The target was an N-acetyltransferase domain-containing protein.

Target sequence: MIVTEFDREDPALKVQLADLLEQTWPEAYGGQGAKEVDQLLQKDRIAIVALADDELIGFVGAIPQYDKTGWELHPLVVRDSHRRQRIGARLMTFVEDEIASRGGLVVYLGADDDHQQTSLSQLDGFQDPLQALKEIKNLNHHPFEFYEKQGYQVVGMIPDASGWQKPDILMAKRVAEYPDELKQPEK

Starting minibinder sequence: MERVKRLIKLKELSEEDVEELAELMREIREKYPDDEDAKKYLRENLSPIEIEALSEKFRQANREVVKFGLPEEAGEILFEIYEIVLKVIKESR

The predicted pose of the binder on its target:
Amino acid sequence: MIVTEFDREDPALKVQLADLLEQTWPEAYGGQGAKEVDQLLQKDRIAIVALADDELIGFVGAIPQYDKTGWELHPLVVRDSHRRQRIGARLMTFVEDEIASRGGLVVYLGADDDHQQTSLSQLDGFQDPLQALKEIKNLNHHPFEFYEKQGYQVVGMIPDASGWQKPDILMAKRVAEYPDELKQPEK
Amino acid sequence: MERVKRLIKLKELSEEDVEELAELMREIREKYPDDEDAKKYLRENLSPIEIEALSEKFRQANREVVKFGLPEEAGEILFEIYEIVLKVIKESR
């Protein structure tokens, strides 16, 4: 496989990405994959592709935020037929290095739990969110443990973000050293 | 390792340069199949500045593998050593 920048002038890759998004998340992108691809390929965003021969088998995008010191990872998608081949890990490696090379310091993401896959979907997240986060359990193949293996930490949640007991699980990783001269107290 | 040092100084990589880089990385991996041994070899033969330049060259080379239509095996070995280079960078901090 090859992991590289998405060729934004390749219409066949755009079609493949649109199809992958629609196949992976039909509720979110059914009939709207091409429109989402246009957003993912905006000039200021990072777009990374994994290819097997000429087939798109994975994609990761990143959105500059916080005056470009923080970057939102969105989305990470791997074709079902190619899961468990370290494609996700290689995409994450490349995008994090690219972010760091652009002066990015932190990468963060929201991993929604829309299908009762974690302990965080089994409680009232507003009651004691910090304790719930400390005791987070993966009940049914939620991706937060994949991101933990990539060096991300669970840093919070937004209870009920996608509906009743459908929290957004917030994760982050430092991808570059903050320069020592900038670690000074406020004047 | 002198050929690696020459390649990392180039502003742009030709098809032959990318093929040479991939072959050199294959030779390193054949000689050092264990990641810790490969990291030690890189650390002992390249300065920190050269190691960071090599990581930049790998990002460039992966794009060029697609552009030049090189075999996927070239992209595979380039990425494998790239991962090791990134670990060396992180561990030197």

Every structure and binding outcome described here was computed, and none was measured.

## Step 1: Val66Tyr

The Val66Tyr variant showed better predicted binding than the starting design and became the incumbent. In binder helix 4, valine had rested against the target's Ile2 and Leu51. Tyrosine gave up Ile2 but kept Leu51, reached target Thr4 and Asp7, and hydrogen-bonded to Asp10. Its longer reach and polar tip probably suited this mixed patch of strand and loop, although binder Glu72 stopped packing against target Asp53.

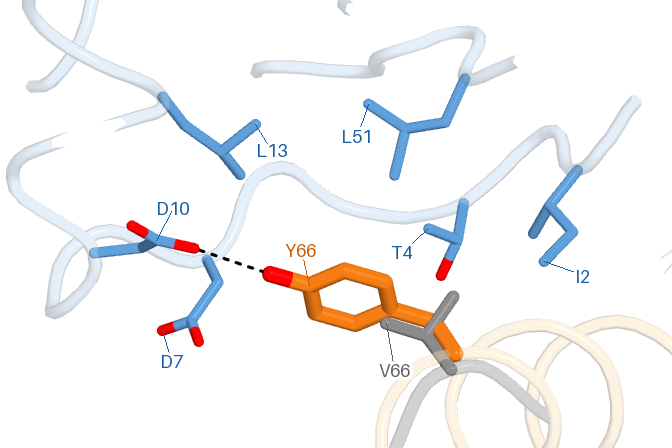
Val66Tyr, with the old side chain gray, the new one orange, and target Ile2, Thr4, Asp7, Asp10 and Leu51 blue. Here and below, any dashes link polar atoms that lie close in one sampled model; the description keeps to bonds found in a majority of the models.

## Step 2: Tyr66Glu

For Tyr66Glu, the computed verdict was destabilizing, so tyrosine stayed. Glutamate still touched target Leu51 but lost Thr4, Asp7 and Asp10, and its negative charge lay near target Asp54. Neighboring contacts also shifted, with binder Arg59 and Arg63 losing salt bridges to target Glu98 and Glu5, respectively. An acid seemed poorly suited to this already acidic patch.

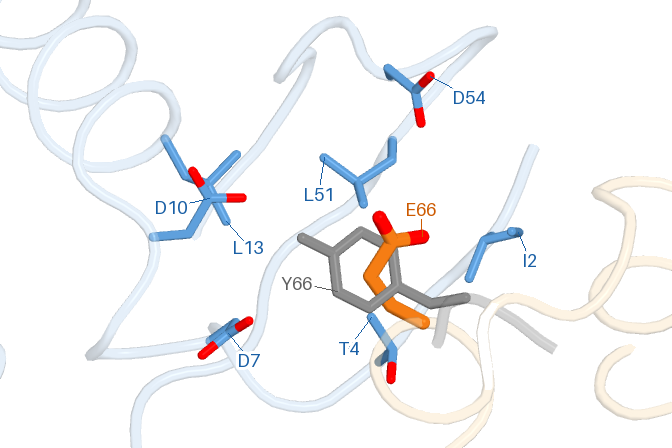
Tyr66Glu beside target Thr4, Asp7, Asp10, Leu51 and Asp54.

## Step 3: Phe79Val

The Phe79Val variant was expected to bind far more weakly than the incumbent and was dropped. In binder helix 5, phenylalanine had nestled among target Val3, Arg90, Thr93 and Phe94, spanning a strand and a helix. With valine, the binder could not be placed reliably, perhaps because the short side chain could not fill that space.

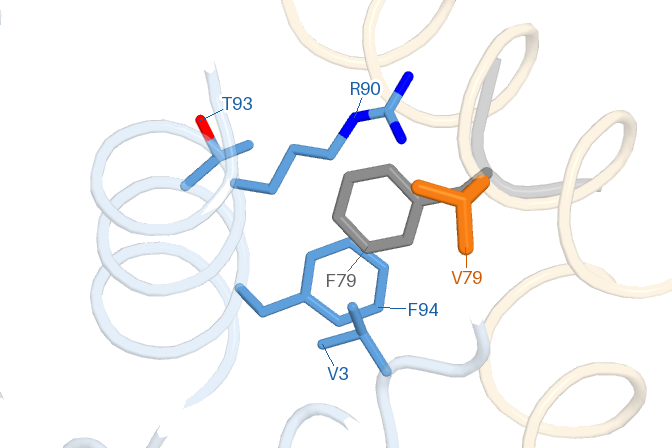
Phe79Val among target Val3, Arg90, Thr93 and Phe94.

## Step 4: Arg59Phe

Arg59Phe on the binder sent predicted binding sharply down, and the incumbent stood. From helix 4, arginine had lain against target Phe94 and Asp97 while forming salt bridges with Asp97 and Glu98. Phenylalanine touched Phe94 and Glu98 but could not pair with their acidic surroundings, the likeliest reason for the decline. Binder Leu86 also lost contact with target Asp97, while binder Glu83 gained a salt bridge to target Arg90.

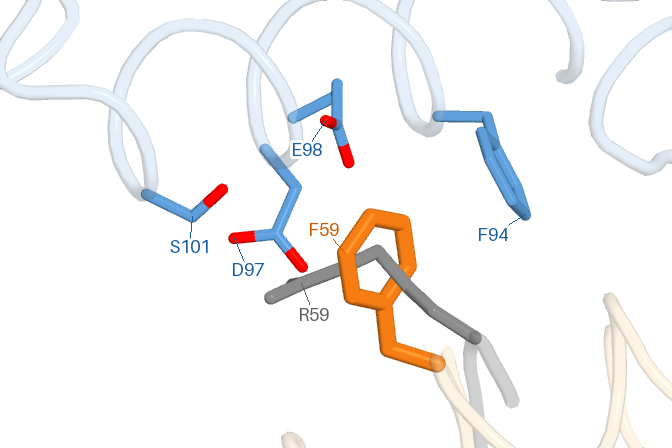
Arg59Phe facing target Phe94, Asp97, Glu98 and Ser101.

## Step 5: Tyr82His

When Tyr82His was modeled, the complex was greatly destabilized, so the replacement was discarded. The tyrosine, in binder helix 5, had both packed against target Asp97 and hydrogen-bonded to it. The variant gave no dependable binding arrangement. Histidine can also donate a hydrogen bond, but its shorter reach may have been insufficient from this position.

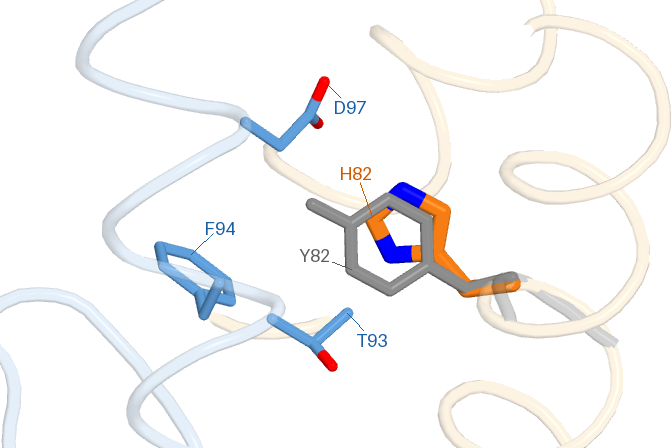
Tyr82His, overlaid on the incumbent's pose, with target Thr93, Phe94 and Asp97.

## Step 6: Tyr82Ile

Bearing Tyr82Ile, the binder was predicted to bind much less strongly, and tyrosine was again retained. The variant's position on the target was too uncertain to show new contacts. Isoleucine has no side-chain donor for target Asp97, and together with the histidine result this suggested a need for both length and a hydrogen-bonding tip.

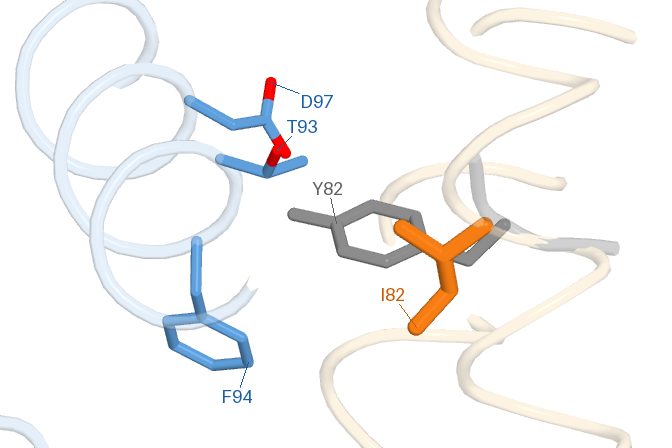
Tyr82Ile, overlaid on the incumbent's pose, near target Thr93, Phe94 and Asp97.

## Step 7: Ser55Lys and Asn62Leu

The variant with Ser55Lys and Asn62Leu showed better predicted binding and became the incumbent. Both positions lay in binder helix 4. Ser55 had made no consistent contact, whereas lysine lay along target Asp97, formed a salt bridge with it and hydrogen-bonded to Ser101. Binder Asn62 had only grazed target Ile2, Val3, Thr4 and Phe94, whereas leucine settled against Phe94. Charge pairing and hydrophobic packing were both plausible gains, but this step could not separate them.

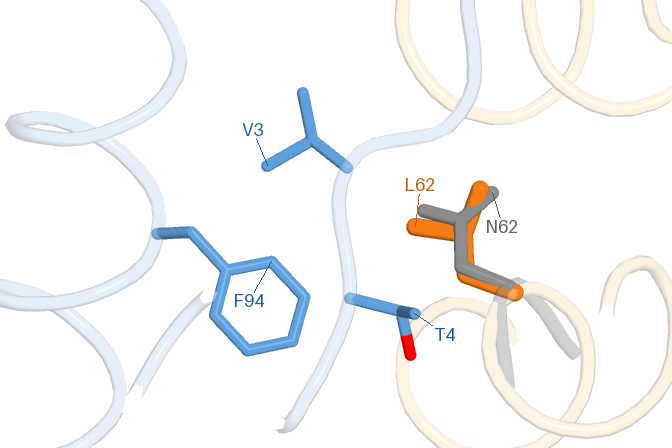
Asn62Leu beside target Val3, Thr4 and Phe94.

## Step 8: Leu86His

The computed verdict on Leu86His was stabilizing, and the replacement joined the incumbent. In binder helix 5, leucine had set a nonpolar side chain against target Asp97. Histidine hydrogen-bonded to that acid and packed against target Thr93, probably a better match for a polar surface. Among other shifts, binder Arg63 gained a salt bridge to target Glu98 and binder Tyr66 a hydrogen bond to target Asp7, while binder Arg59 lost its salt bridge to Asp97.

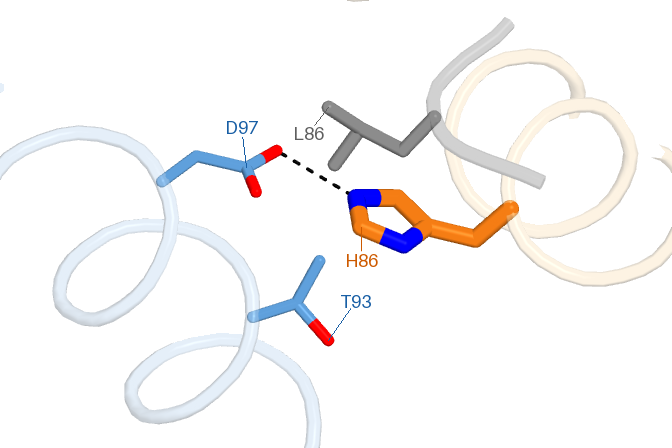
Leu86His next to target Thr93 and Asp97.

## Step 9: Arg63Asn and Phe79Glu

With Arg63Asn and Phe79Glu, the binder was expected to hold the target far more weakly than the incumbent did, and neither was kept. No trustworthy complex emerged. Asparagine removed the charge through which Arg63, in binder helix 4, had paired with target Glu5 and Glu98. Glutamate introduced a charge where the binder's ring had met target Val3 and Phe94. Either could have contributed.

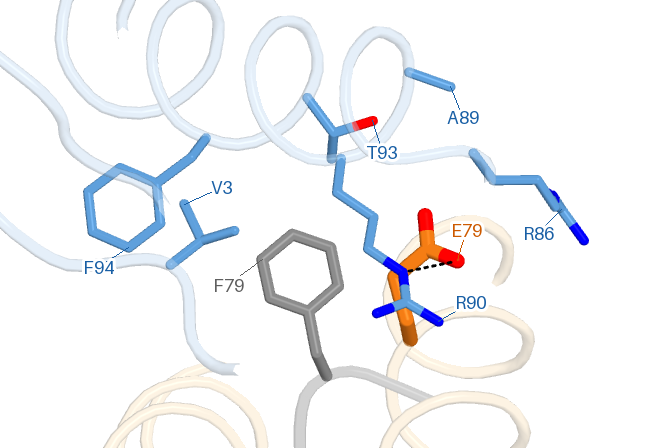
Phe79Glu with target Val3, Arg86, Ala89, Arg90, Thr93 and Phe94.

## Step 10: Arg63Glu and Tyr82Gln

Arg63Glu and Tyr82Gln together took predicted binding far below that of the incumbent, which remained in place. The variant could not be positioned with confidence. Reversing the charge at binder position 63 may have repelled target Glu5 and Glu98, while glutamine may have failed to reproduce tyrosine's packing against target Thr93 and hydrogen bond to Asp97. Their separate costs were unknown.

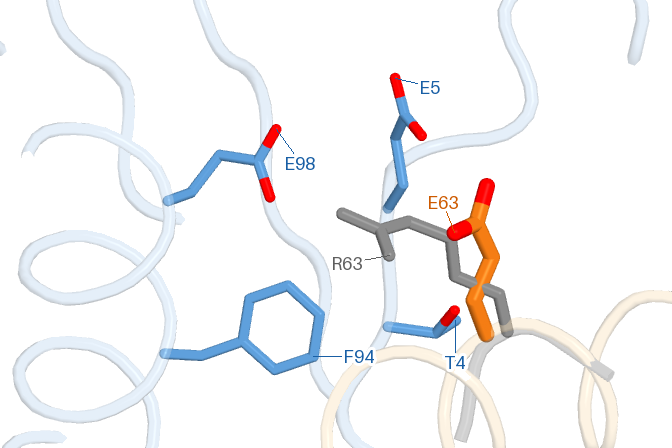
Arg63Glu, overlaid on the incumbent's pose, with target Thr4, Glu5, Phe94 and Glu98.

## Step 11: Glu76Val and Glu83Tyr

When Glu76Val and Glu83Tyr were modeled, the complex was severely destabilized, with no reliable arrangement, and both were rejected. In binder helix 5, Glu76 had bonded to the backbone of target Met1 and paired with Arg90, while binder Glu83 had formed salt bridges with target Arg86 and Arg90. Removing both acids probably deprived this basic patch of its partners, though neither replacement was tested alone.

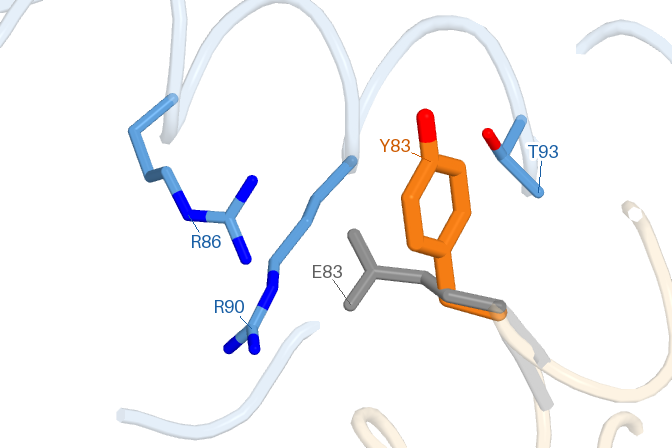
Glu83Tyr, overlaid on the incumbent's pose, facing target Arg86, Arg90 and Thr93.

## Step 12: Leu62Tyr

Carrying Leu62Tyr, the binder was predicted to bind much less strongly, so leucine stayed. Tyrosine still met target Phe94, and a backbone hydrogen bond to Thr4 appeared. However, binder Arg59, Glu76 and Phe79 lost their respective contacts with target Phe94, Met1 and Thr93. The larger ring may have disturbed the surrounding fit.

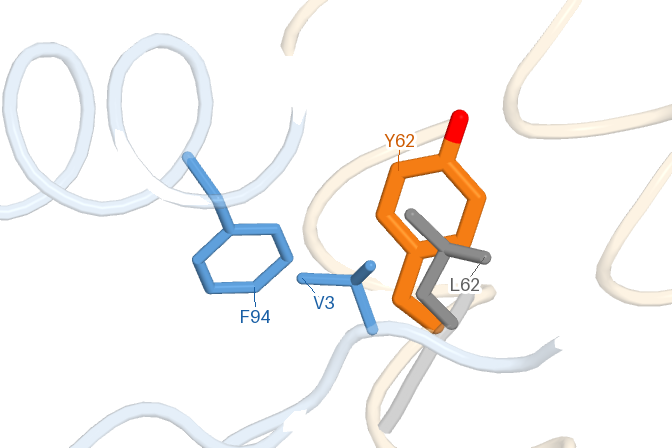
Leu62Tyr beside target Val3 and Phe94.

## Step 13: His86Tyr

The His86Tyr variant showed poorer predicted binding and was set aside. Tyrosine lay against target Thr93 and Asp97 without making histidine's hydrogen bond to the acid. Binder Arg59 regained its salt bridge to Asp97, but binder Arg63 lost its own to target Glu98. Since leucine had also offered only packing here, a well-placed hydrogen bond seemed more valuable than bulk.

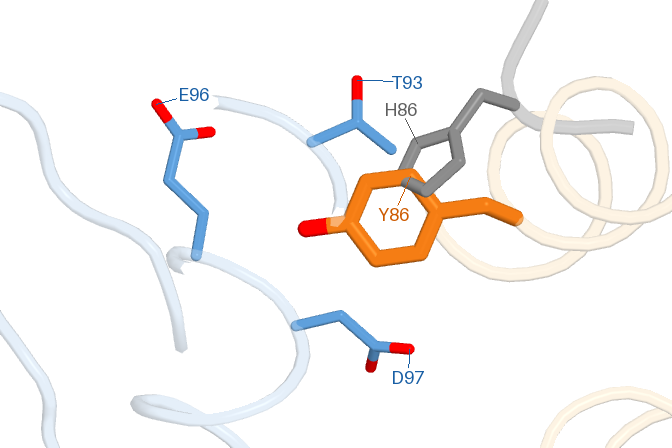
His86Tyr near target Thr93, Glu96 and Asp97.

## Step 14: Arg59Lys and Glu83Gln

For Arg59Lys with Glu83Gln, the computed verdict was strongly destabilizing, and the incumbent held. Lysine preserved arginine's contacts with target Phe94, Asp97, Glu98 and Ser101. Glutamine lost the salt bridges to target Arg86 and Arg90 and merely brushed Arg90 and Thr93. That made the missing negative charge a plausible cause, but contacts elsewhere also shifted, and a cost from lysine could not be excluded.

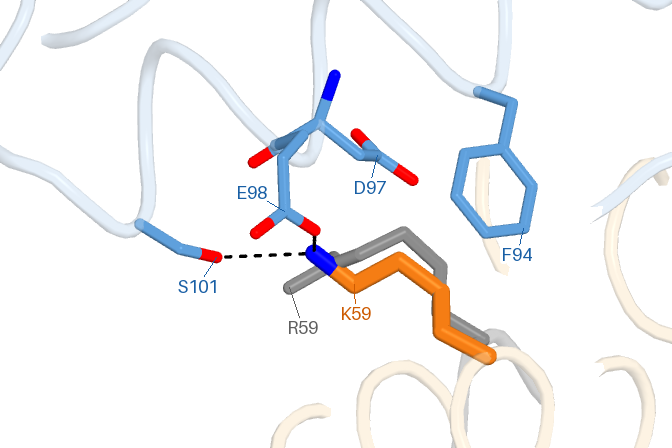
Arg59Lys facing target Phe94, Asp97, Glu98 and Ser101.

## Step 15: Phe79Glu

The Phe79Glu variant was expected to bind far more weakly than the incumbent and was not kept. It found no convincing placement, even with binder Arg63 intact. Glutamate might have paired with target Arg90, but it lacked the ring that had packed there and against Val3, Thr93 and Phe94. As with valine, losing a broad nonpolar surface was the likely problem.

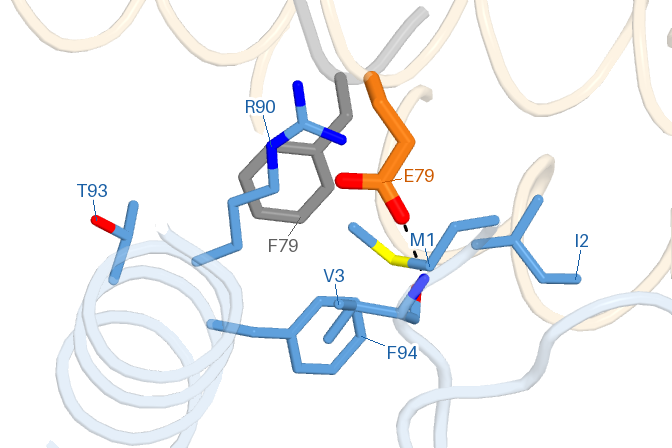
Phe79Glu among target Met1, Ile2, Val3, Arg90, Thr93 and Phe94.

## Step 16: Leu62Ile

Leu62Ile on the binder brought predicted binding steeply down from the incumbent, so leucine was retained. Isoleucine still touched target Phe94, but binder Glu76 lost its hydrogen bond to target Met1, and binder Phe79 lost target Thr93, as had happened with tyrosine. Branching nearer the backbone may have altered the fit, though the contacts did not fully explain so large a drop.

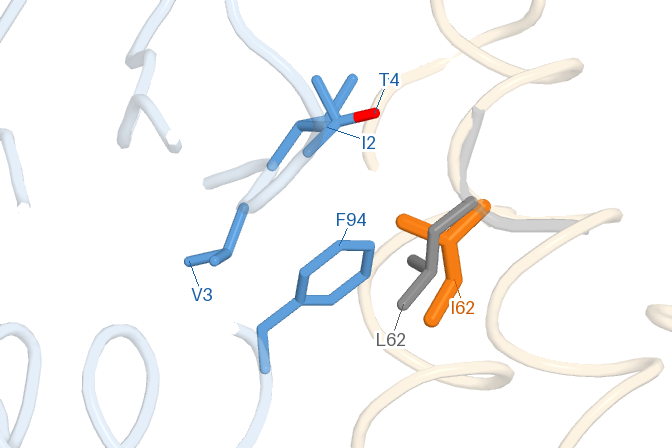
Leu62Ile beside target Ile2, Val3, Thr4 and Phe94.

## The resulting design

The best design was the incumbent from step 8, carrying Ser55Lys, Asn62Leu, Val66Tyr and Leu86His. Its modeled interface was confident, and its predicted binding was far better than that of the starting design.

Final sequence: MERVKRLIKLKELSEEDVEELAELMREIREKYPDDEDAKKYLRENLSPIEIEALKEKFRQALREVYKFGLPEEAGEILFEIYEIVHKVIKESR

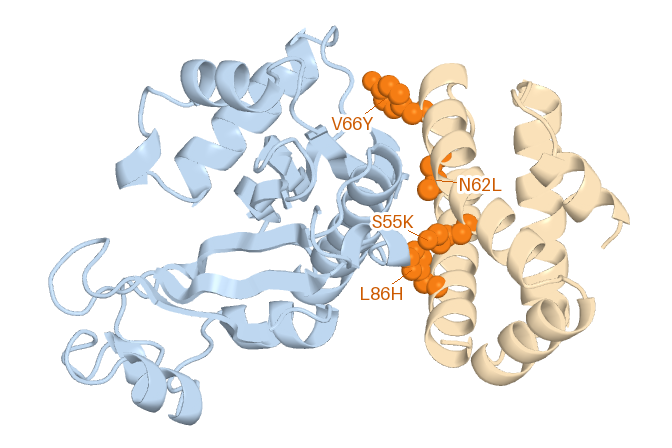
The whole final complex, with the target pale blue, the binder pale orange and the side chains changed from the start as orange spheres.

The predictions favored a nonpolar center on binder helices 4 and 5: a large ring at position 79, set among target Val3, Arg90, Thr93 and Phe94, and leucine at 62 against Phe94. Around it, they favored hydrogen-bonding rings of suitable reach, with binder Tyr66 near target Asp7 and Asp10, and binder Tyr82 and His86 at target Asp97.

They also favored complementary charges. Binder Lys55, Arg59 and Arg63 faced the target's acidic Asp97, Glu98 and Glu5, while binder Glu76 and Glu83 faced its basic Arg86 and Arg90. Of these charged positions, only 59 was changed alone, so the others' individual roles were less certain.

The changes to avoid, by these predictions, were a small or acidic residue at binder position 79, tyrosine or isoleucine at 62, an acid at 66, shorter side chains at 82, packing without a hydrogen bond at 86, and removal of the paired charges.